Antibody mutations against a Spo0E family protein

The surface covered by this antibody Fv was mostly helical, with exposed leucines and methionines lying beside charged and polar side chains. It belonged to an aspartyl-phosphate phosphatase Spo0E family protein from Eubacteriales. Every structure and binding outcome here was computed, and none came from an experiment.

The target sequence: MSKELMYILITKMHLRLNDLIEKNNFDLLNEEVLHYSQRLDKILSLYNRIVQRDKTYAFSLSHLNKAARCN

The starting antibody: VH: QVQLVQSGAEVKKPGASVKVSCKAFGYTSTNSSSHWVRQAPGQGLEWVGWIGPYRGKTLYAQKFQGRVTMTRDTSISTAYMELSRLRSDDTAVYYCARESDSDDEDDNLYYWGQGTMVTVSS VL: DIQMTQSPSSVSASVGDRVTIACRASQSIWFDLNWYQQRPGKAPQLLIYAYFILQSGVPSRFSGSGSGTDFTLTINSLQPEDFATYYCQQMFSYPSTFGGGTKLEIK

Predicted structure:
Amino acid sequence: MSKELMYILITKMHLRLNDLIEKNNFDLLNEEVLHYSQRLDKILSLYNRIVQRDKTYAFSLSHLNKAARCN
Amino acid sequence: QVQLVQSGAEVKKPGASVKVSCKAFGYTSTNSSSHWVRQAPGQGLEWVGWIGPYRGKTLYAQKFQGRVTMTRDTSISTAYMELSRLRSDDTAVYYCARESDSDDEDDNLYYWGQGTMVTVSS
Amino acid sequence: DIQMTQSPSSVSASVGDRVTIACRASQSIWFDLNWYQQRPGKAPQLLIYAYFILQSGVPSRFSGSGSGTDFTLTINSLQPEDFATYYCQQMFSYPSTFGGGTKLEIK
Repeated sequence: MSKELMYILITKMHLRLNDLIEKNNFDLLNEEVLHYSQRLDKILSLYNRIVQRDKTYAFSLSHLNKAARCN
Repeated sequence: QVQLVQSGAEVKKPGASVKVSCKAFGYTSTNSSSHWVRQAPGQGLEWVGWIGPYRGKTLYAQKFQGRVTMTRDTSISTAYMELSRLRSDDTAVYYCARESDSDDEDDNLYYWGQGTMVTVSS
Repeated sequence: DIQMTQSPSSVSASVGDRVTIACRASQSIWFDLNWYQQRPGKAPQLLIYAYFILQSGVPSRFSGSGSGTDFTLTINSLQPEDFATYYCQQMFSYPSTFGGGTKLEIK
């Protein structure tokens, strides 16, 4: 799954959430606002797992390179 | 494993009411929203309504306003849909669909029940 | 209410074919479109949400594209188990609405 496309999606979801909050008189406990926030949380969780997986791989590769140079 | 189990098939006469239940298993949260969708024989899917995750706010499709009531009992992880003043064109399979927990690692967005056939005949 | 128009209403194709199914919204729904597969006698199963994100366990031969009002479900290298009816659904505003369905028949 493209990280770039997911980032764009997350940005659009934040814009939609802000619009829903405004339309509901800034009632953060409104059911539509809460429901949309939960949907956004699921997408953010998926994105974070993808980013952390890539970050963990790069970190592991960096450590191996550092160990080789020190020996 | 997450599972939604719906109540059994119902046969009703016109003018009666039906209450379909949808019990959730394997969820860690009781605060998921639930949707109800129906499908008449040989027809497509039709959204009936939704009950929200916290305050139990409901939103119904206009054609069901005044005849449908969606509730839940979080102590037994069960959602309900009651449809009153039944007509023959309410004959359909009624499905519940419930959102997965936000921390669910398998990334499933919705789980669906097996469906409940409601037959309305005179 | 937002009306969802699916096309074609049915399609016949052979195993290995590429099939596309279109869904058009009467007004912009931004990204907020789901695709479902329903096999005869079974509950619908979510394939794709947010127009492009595959549900867990969905084969990679399924993909979604589009935005705004025009969306496409694509099945690459059609398999016998893909015989089903497919529905789109908008989740942008309530009431949520479905397309009329596309029946996919395997030759």

We number residues sequentially along each chain, without an antibody numbering scheme. H: marks the heavy chain and L: the light chain, while target residues carry no prefix. At the start, the heavy chain lay over Glu31, His35 and Lys42, and the light chain covered Leu9, Arg16 and Arg39. Each mutant was compared with the baseline, the best design up to that point.

1. H:L109F, in CDR-H3, was predicted to strengthen binding. The leucine had only grazed Lys42, whereas phenylalanine rested against Lys42, Ile43 and Leu46. The larger ring probably reached a hydrophobic patch that leucine left uncovered. Elsewhere, L:Tyr49 gained a hydrogen bond to Arg39. This mutant became the baseline.

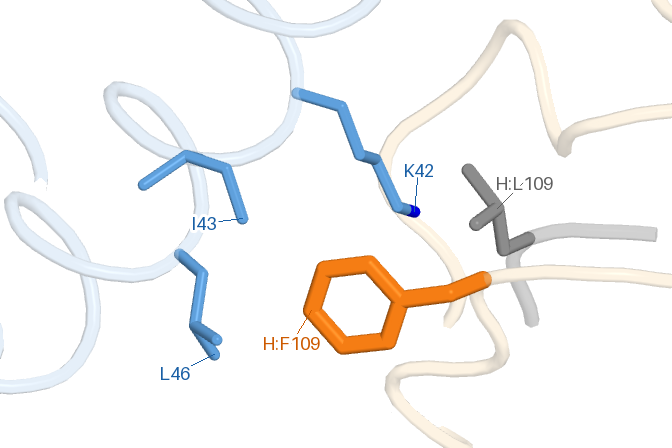
H:L109F beside Lys42, Ile43 and Leu46, with the old side chain gray, the new one orange and target residues blue. Only one of the repeated predictions is pictured each time, with dashes for its possible hydrogen bonds; a bond that most other predictions lack is treated as absent in the text.

2. With L:A50L, in CDR-L2, computed binding stayed about level. Alanine had contacted Leu9 alone, and leucine added Met13 and Ile43. However, H:Phe109 lost Ile43 and Leu46, so one hydrophobic contact may have been traded for another. The baseline stood.

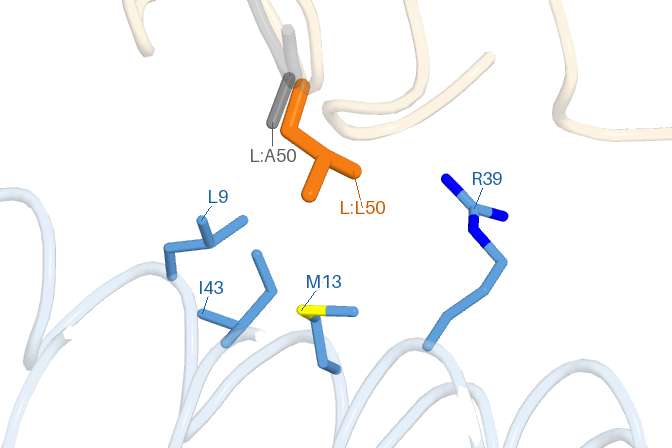
L:A50L with target Leu9, Met13, Arg39 and Ile43.

3. H:Y54D, L:F52G and L:I53V together sent computed binding sharply down. In the baseline, the CDR-H2 tyrosine lay against Leu34, while the two CDR-L2 residues covered Met1, Leu5, Met6 and Leu9. The mutant could not be placed reliably on the target. Stripping nonpolar surface from both chains was a plausible cause, though no single mutation could be blamed.

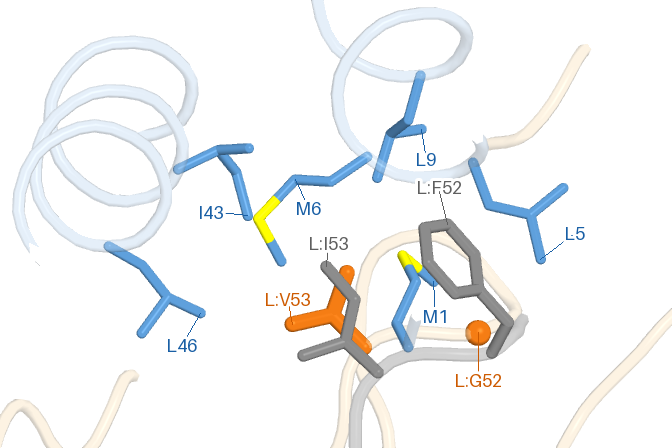
L:I53V and L:F52G with target Met1, Leu5, Met6, Leu9, Ile43 and Leu46.

4. H:L59N, in CDR-H2, was predicted to weaken binding. Leucine had leaned on Glu32, presumably on the carbon portion of its side chain, and the polar asparagine found no lasting contact. H:Phe109 also slipped off Ile43 and Leu46. Even a charged target residue, it seemed, could offer useful surface to a hydrophobic neighbor.

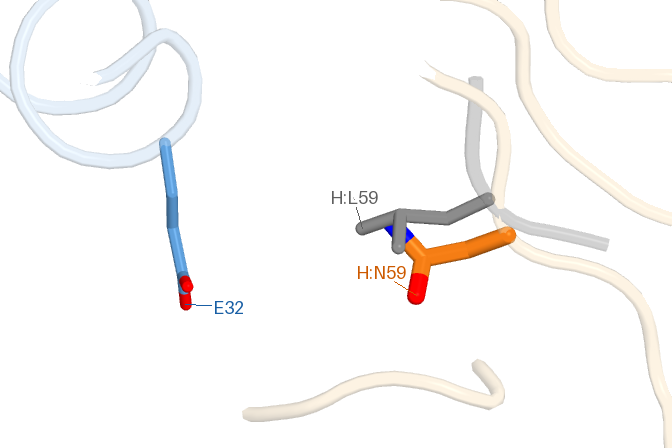
H:L59N next to target Glu32.

5. For H:W50R, H:N108Q, L:D32A and L:Y94Q, computed binding fell steeply. The tryptophan had covered Glu31, Glu32 and His35, the aspartate had formed a salt bridge with Arg39, and the tyrosine had hydrogen-bonded to His35. The asparagine had only brushed Lys42. No dependable bound structure emerged, so we can only infer that losing two rings and a charge pair at once was too costly.

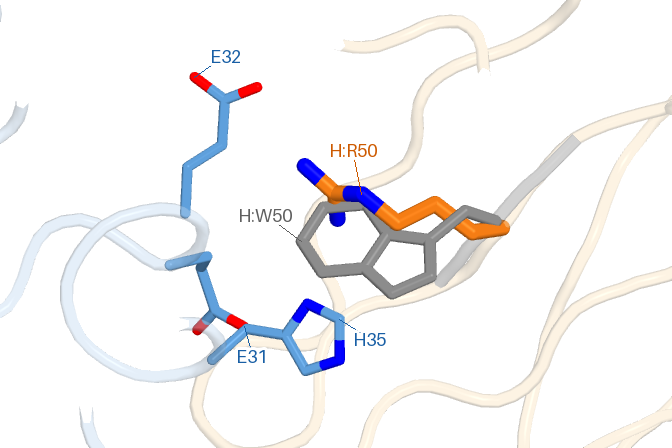
H:W50R, overlaid on the baseline's pose, with target Glu31, Glu32 and His35.

6. H:R55H, H:F109L, L:A50L and L:Y94H jointly raised computed binding. In CDR-H2, H:His55 kept the backbone hydrogen bond to Glu31, added a bond to the backbone of Leu29 and reached Leu34. L:Leu50 again spanned Leu9, Met13 and Ile43. Against this, H:Leu109 gave up the ring's contacts, and L:His94, in CDR-L3, lost the bond to His35. The new contacts apparently outweighed the losses, and all four mutations were carried forward.

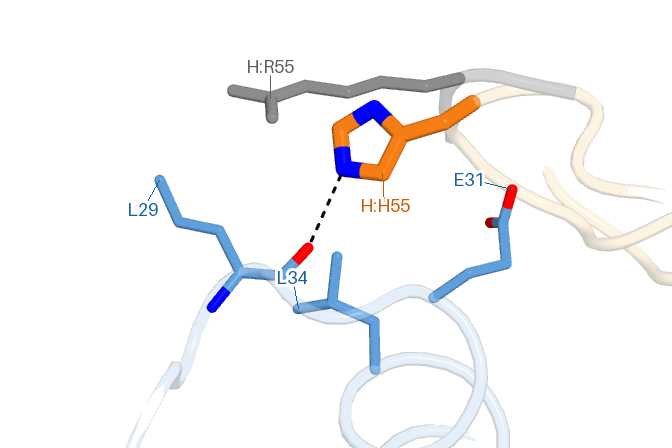
H:R55H with target Leu29, Glu31 and Leu34.

7. H:S33G, L:F31Y and L:Y51G made little difference to predicted binding. The two residues that became glycine had scarcely reached His35 and Leu5, respectively, so there was probably little to lose. In CDR-L1, L:Tyr31 kept Leu9 and Lys12 while exchanging Met13 for Leu5 and Ile8. None of the three was retained.

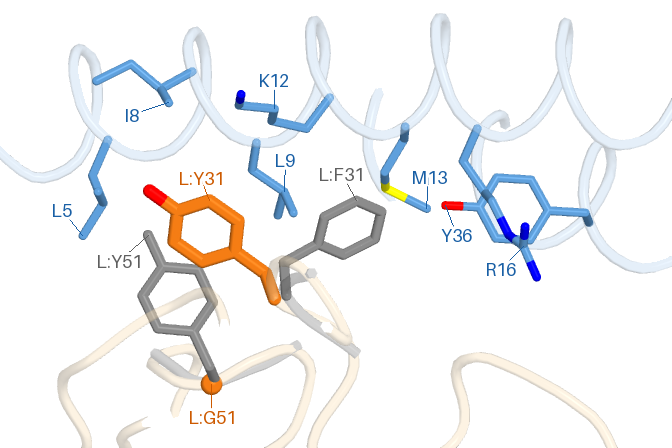
L:F31Y and L:Y51G with target Leu5, Ile8, Leu9, Lys12 and Met13.

8. The reversion H:H55R left computed binding essentially unchanged. Arginine preserved the backbone hydrogen bond to Glu31 but lost histidine's other contacts. This suggested that the main chain mattered more here than the side chain, and that histidine had not driven the gain in mutant 6. The baseline kept H:His55.

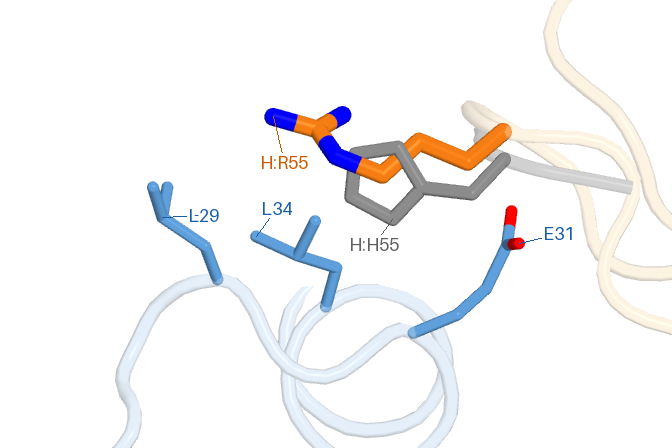
H:H55R with target Leu29, Glu31 and Leu34.

9. When H:H55R came with H:N108S, H:L109F and L:F92Y, computed binding went down. H:Arg55 again held only its backbone bond, and this time H:Phe109 met Lys42 without reaching Ile43 or Leu46. H:Ser108 skimmed Lys42, where asparagine had made no stable contact, and L:Tyr92 engaged Arg16 just as phenylalanine had. These contacts did not clearly explain the decline.

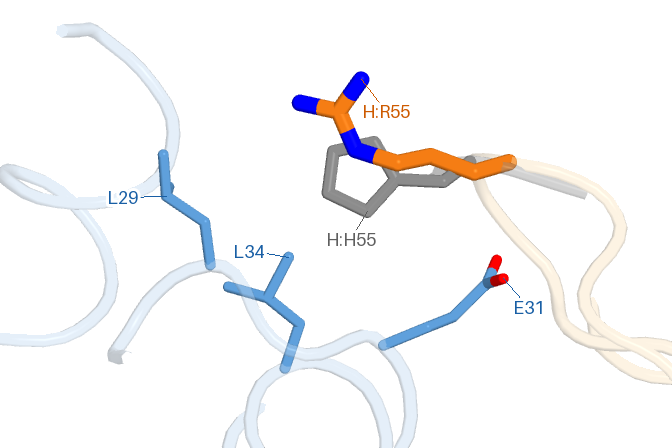
H:H55R in this combination, beside target Leu29, Glu31 and Leu34.

10. The combination of H:H55R, H:D101T and H:L109F was predicted to strengthen binding. In CDR-H3, aspartate had hardly met Lys42, whereas threonine bonded to it through the backbone and nestled against Gln38. H:Phe109 covered Lys42, Ile43 and Leu46, and H:Arg55 kept the bonds to Leu29 and Glu31. Hydrogen bonds also appeared from H:Tyr54 to Gln38 and from H:Ser100 to Lys42. Threonine may have helped seat the loop, but it was never tested alone. This mutant became the baseline.

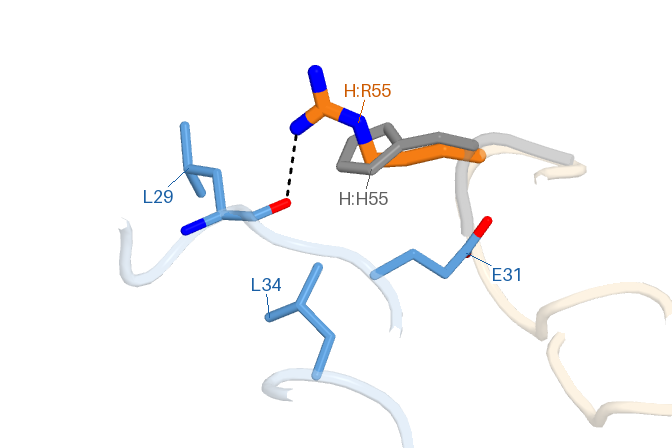
H:H55R shown against target Leu29, Glu31 and Leu34.

11. L:L50Y, L:F52I and L:F92K lowered computed binding. Tyrosine reached the same three residues as leucine, but isoleucine kept only Leu5, releasing Met6 and Leu9. Lysine put a positive charge close to Arg16, and the salt bridge to Arg39 passed from L:Asp32 to H:Glu99. Reduced hydrophobic cover and charge repulsion could both have contributed.

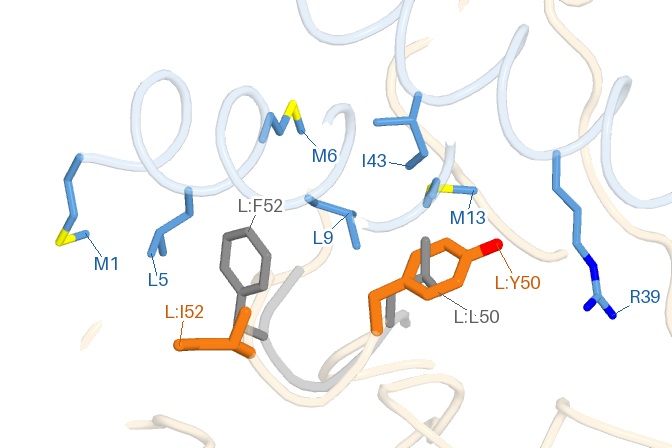
L:L50Y and L:F52I with target Leu5, Met6, Leu9, Met13 and Ile43.

12. L:Y51W, in CDR-L2, was predicted neither to strengthen nor to weaken binding appreciably. Tyrosine had only grazed Leu5, while tryptophan settled against Leu5 and Ile8. Since glycine had also been tolerated here in mutant 7, the position looked peripheral. The tyrosine stayed.

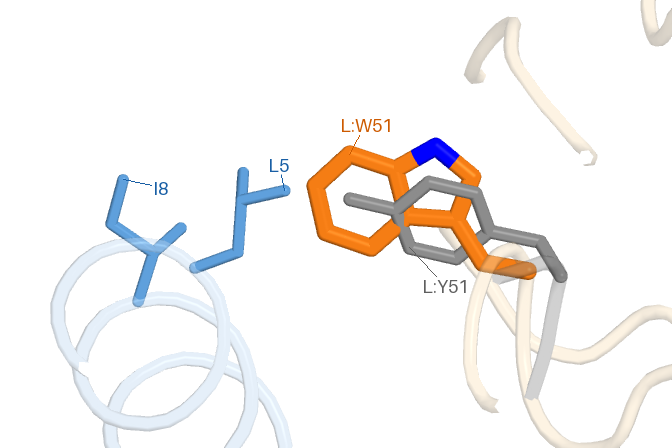
L:Y51W beside target Leu5 and Ile8.

13. With H:F109Q, L:D32Q and L:H94N, computed binding dropped a long way. H:Gln109 merely brushed Lys42 and left Ile43 and Leu46, while neutral L:Gln32 could not keep the salt bridge to Arg39, which paired with H:Glu99 instead. L:Asn94, like histidine, scarcely met Glu32. The first two mutations were the likelier causes, although their effects were not separated.

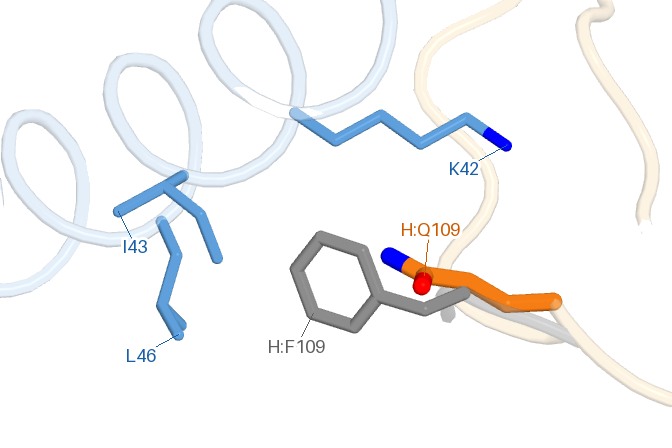
H:F109Q with target Lys42, Ile43 and Leu46.

14. Three adjacent CDR-H3 mutations, H:S100K, H:T101S and H:S102I, were predicted to weaken binding greatly. H:Lys100 bonded to Lys42 through its backbone but brought a positive charge into a basic region. H:Ser101 lost threonine's hold on Gln38 and Lys42, while H:Ile102 still contacted Asp41. H:Pro53 and H:Tyr54 also let go of Gln38, suggesting a disturbance that spread into CDR-H2.

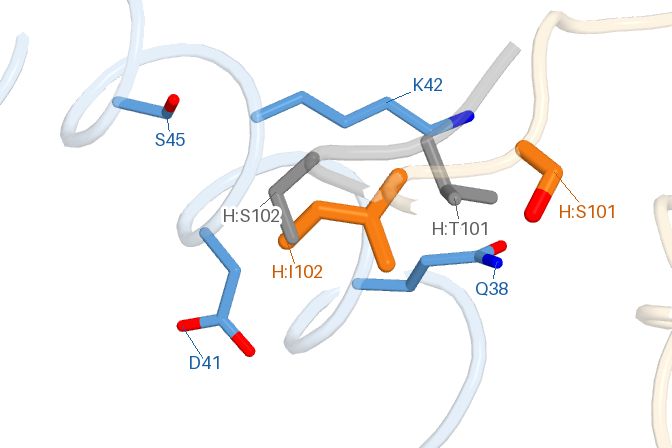
H:S102I and H:T101S with target Gln38, Asp41, Lys42 and Ser45.

15. H:P53K, H:G56K, L:F31W and L:Y51F produced a large fall in computed binding. Proline had fitted against Glu31, His35 and Gln38, and its replacement kept only Gln38. The backbone bonds from H:Gly56 and H:Tyr54 to Glu31 disappeared. In the light chain, tryptophan lost Tyr36 and L:Phe51 picked up Leu9. The proline and glycine had probably shaped CDR-H2 around Glu31, though neither was changed alone.

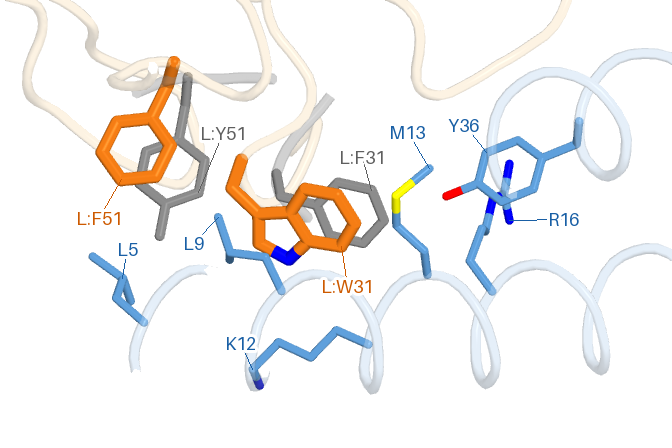
L:F31W and L:Y51F with target Leu5, Leu9, Lys12, Met13, Arg16 and Tyr36.

The best design overall was mutant 10, which differed from the start by H:D101T, H:L109F, L:A50L and L:Y94H. Its predicted binding was far stronger than the starting antibody's, and its interface was modelled with moderate confidence.

Its sequence: VH: QVQLVQSGAEVKKPGASVKVSCKAFGYTSTNSSSHWVRQAPGQGLEWVGWIGPYRGKTLYAQKFQGRVTMTRDTSISTAYMELSRLRSDDTAVYYCARESTSDDEDDNFYYWGQGTMVTVSS VL: DIQMTQSPSSVSASVGDRVTIACRASQSIWFDLNWYQQRPGKAPQLLIYLYFILQSGVPSRFSGSGSGTDFTLTINSLQPEDFATYYCQQMFSHPSTFGGGTKLEIK

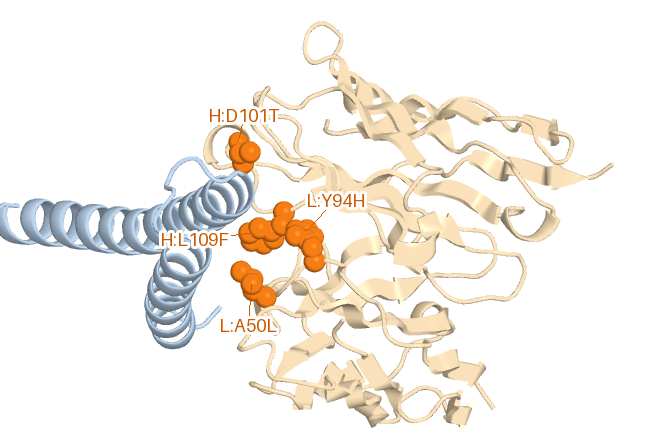
The final complex, with the target pale blue, the antibody pale orange and the side chains that differ from the start as orange spheres.

So what did this target want? The predictions favored hydrophobic cover on two patches: L:Phe31, L:Leu50 and L:Phe52 around Leu9, and an aromatic H:Phe109 across Lys42, Ile43 and Leu46. Only that last residue gave a predicted gain on its own, and its fit depended on the other mutations present. Around Glu31, Glu32 and His35, they favored a CDR-H2 that offered backbone hydrogen bonds and kept H:Pro53 and H:Gly56, with bulky H:Trp50, H:Tyr54 and H:Leu59 alongside. The preferred polar contacts were acidic L:Asp32 opposite Arg39, and small, neutral H:Ser100 and H:Thr101 near Gln38 and Lys42.

Judging mostly from combined mutations, the predictions argued against shrinking the hydrophobic side chains or making them polar, neutralizing L:Asp32, and placing lysine near Arg16, near Lys42 or in place of the CDR-H2 proline and glycine. Extra contact at the rim was not enough by itself to raise computed binding.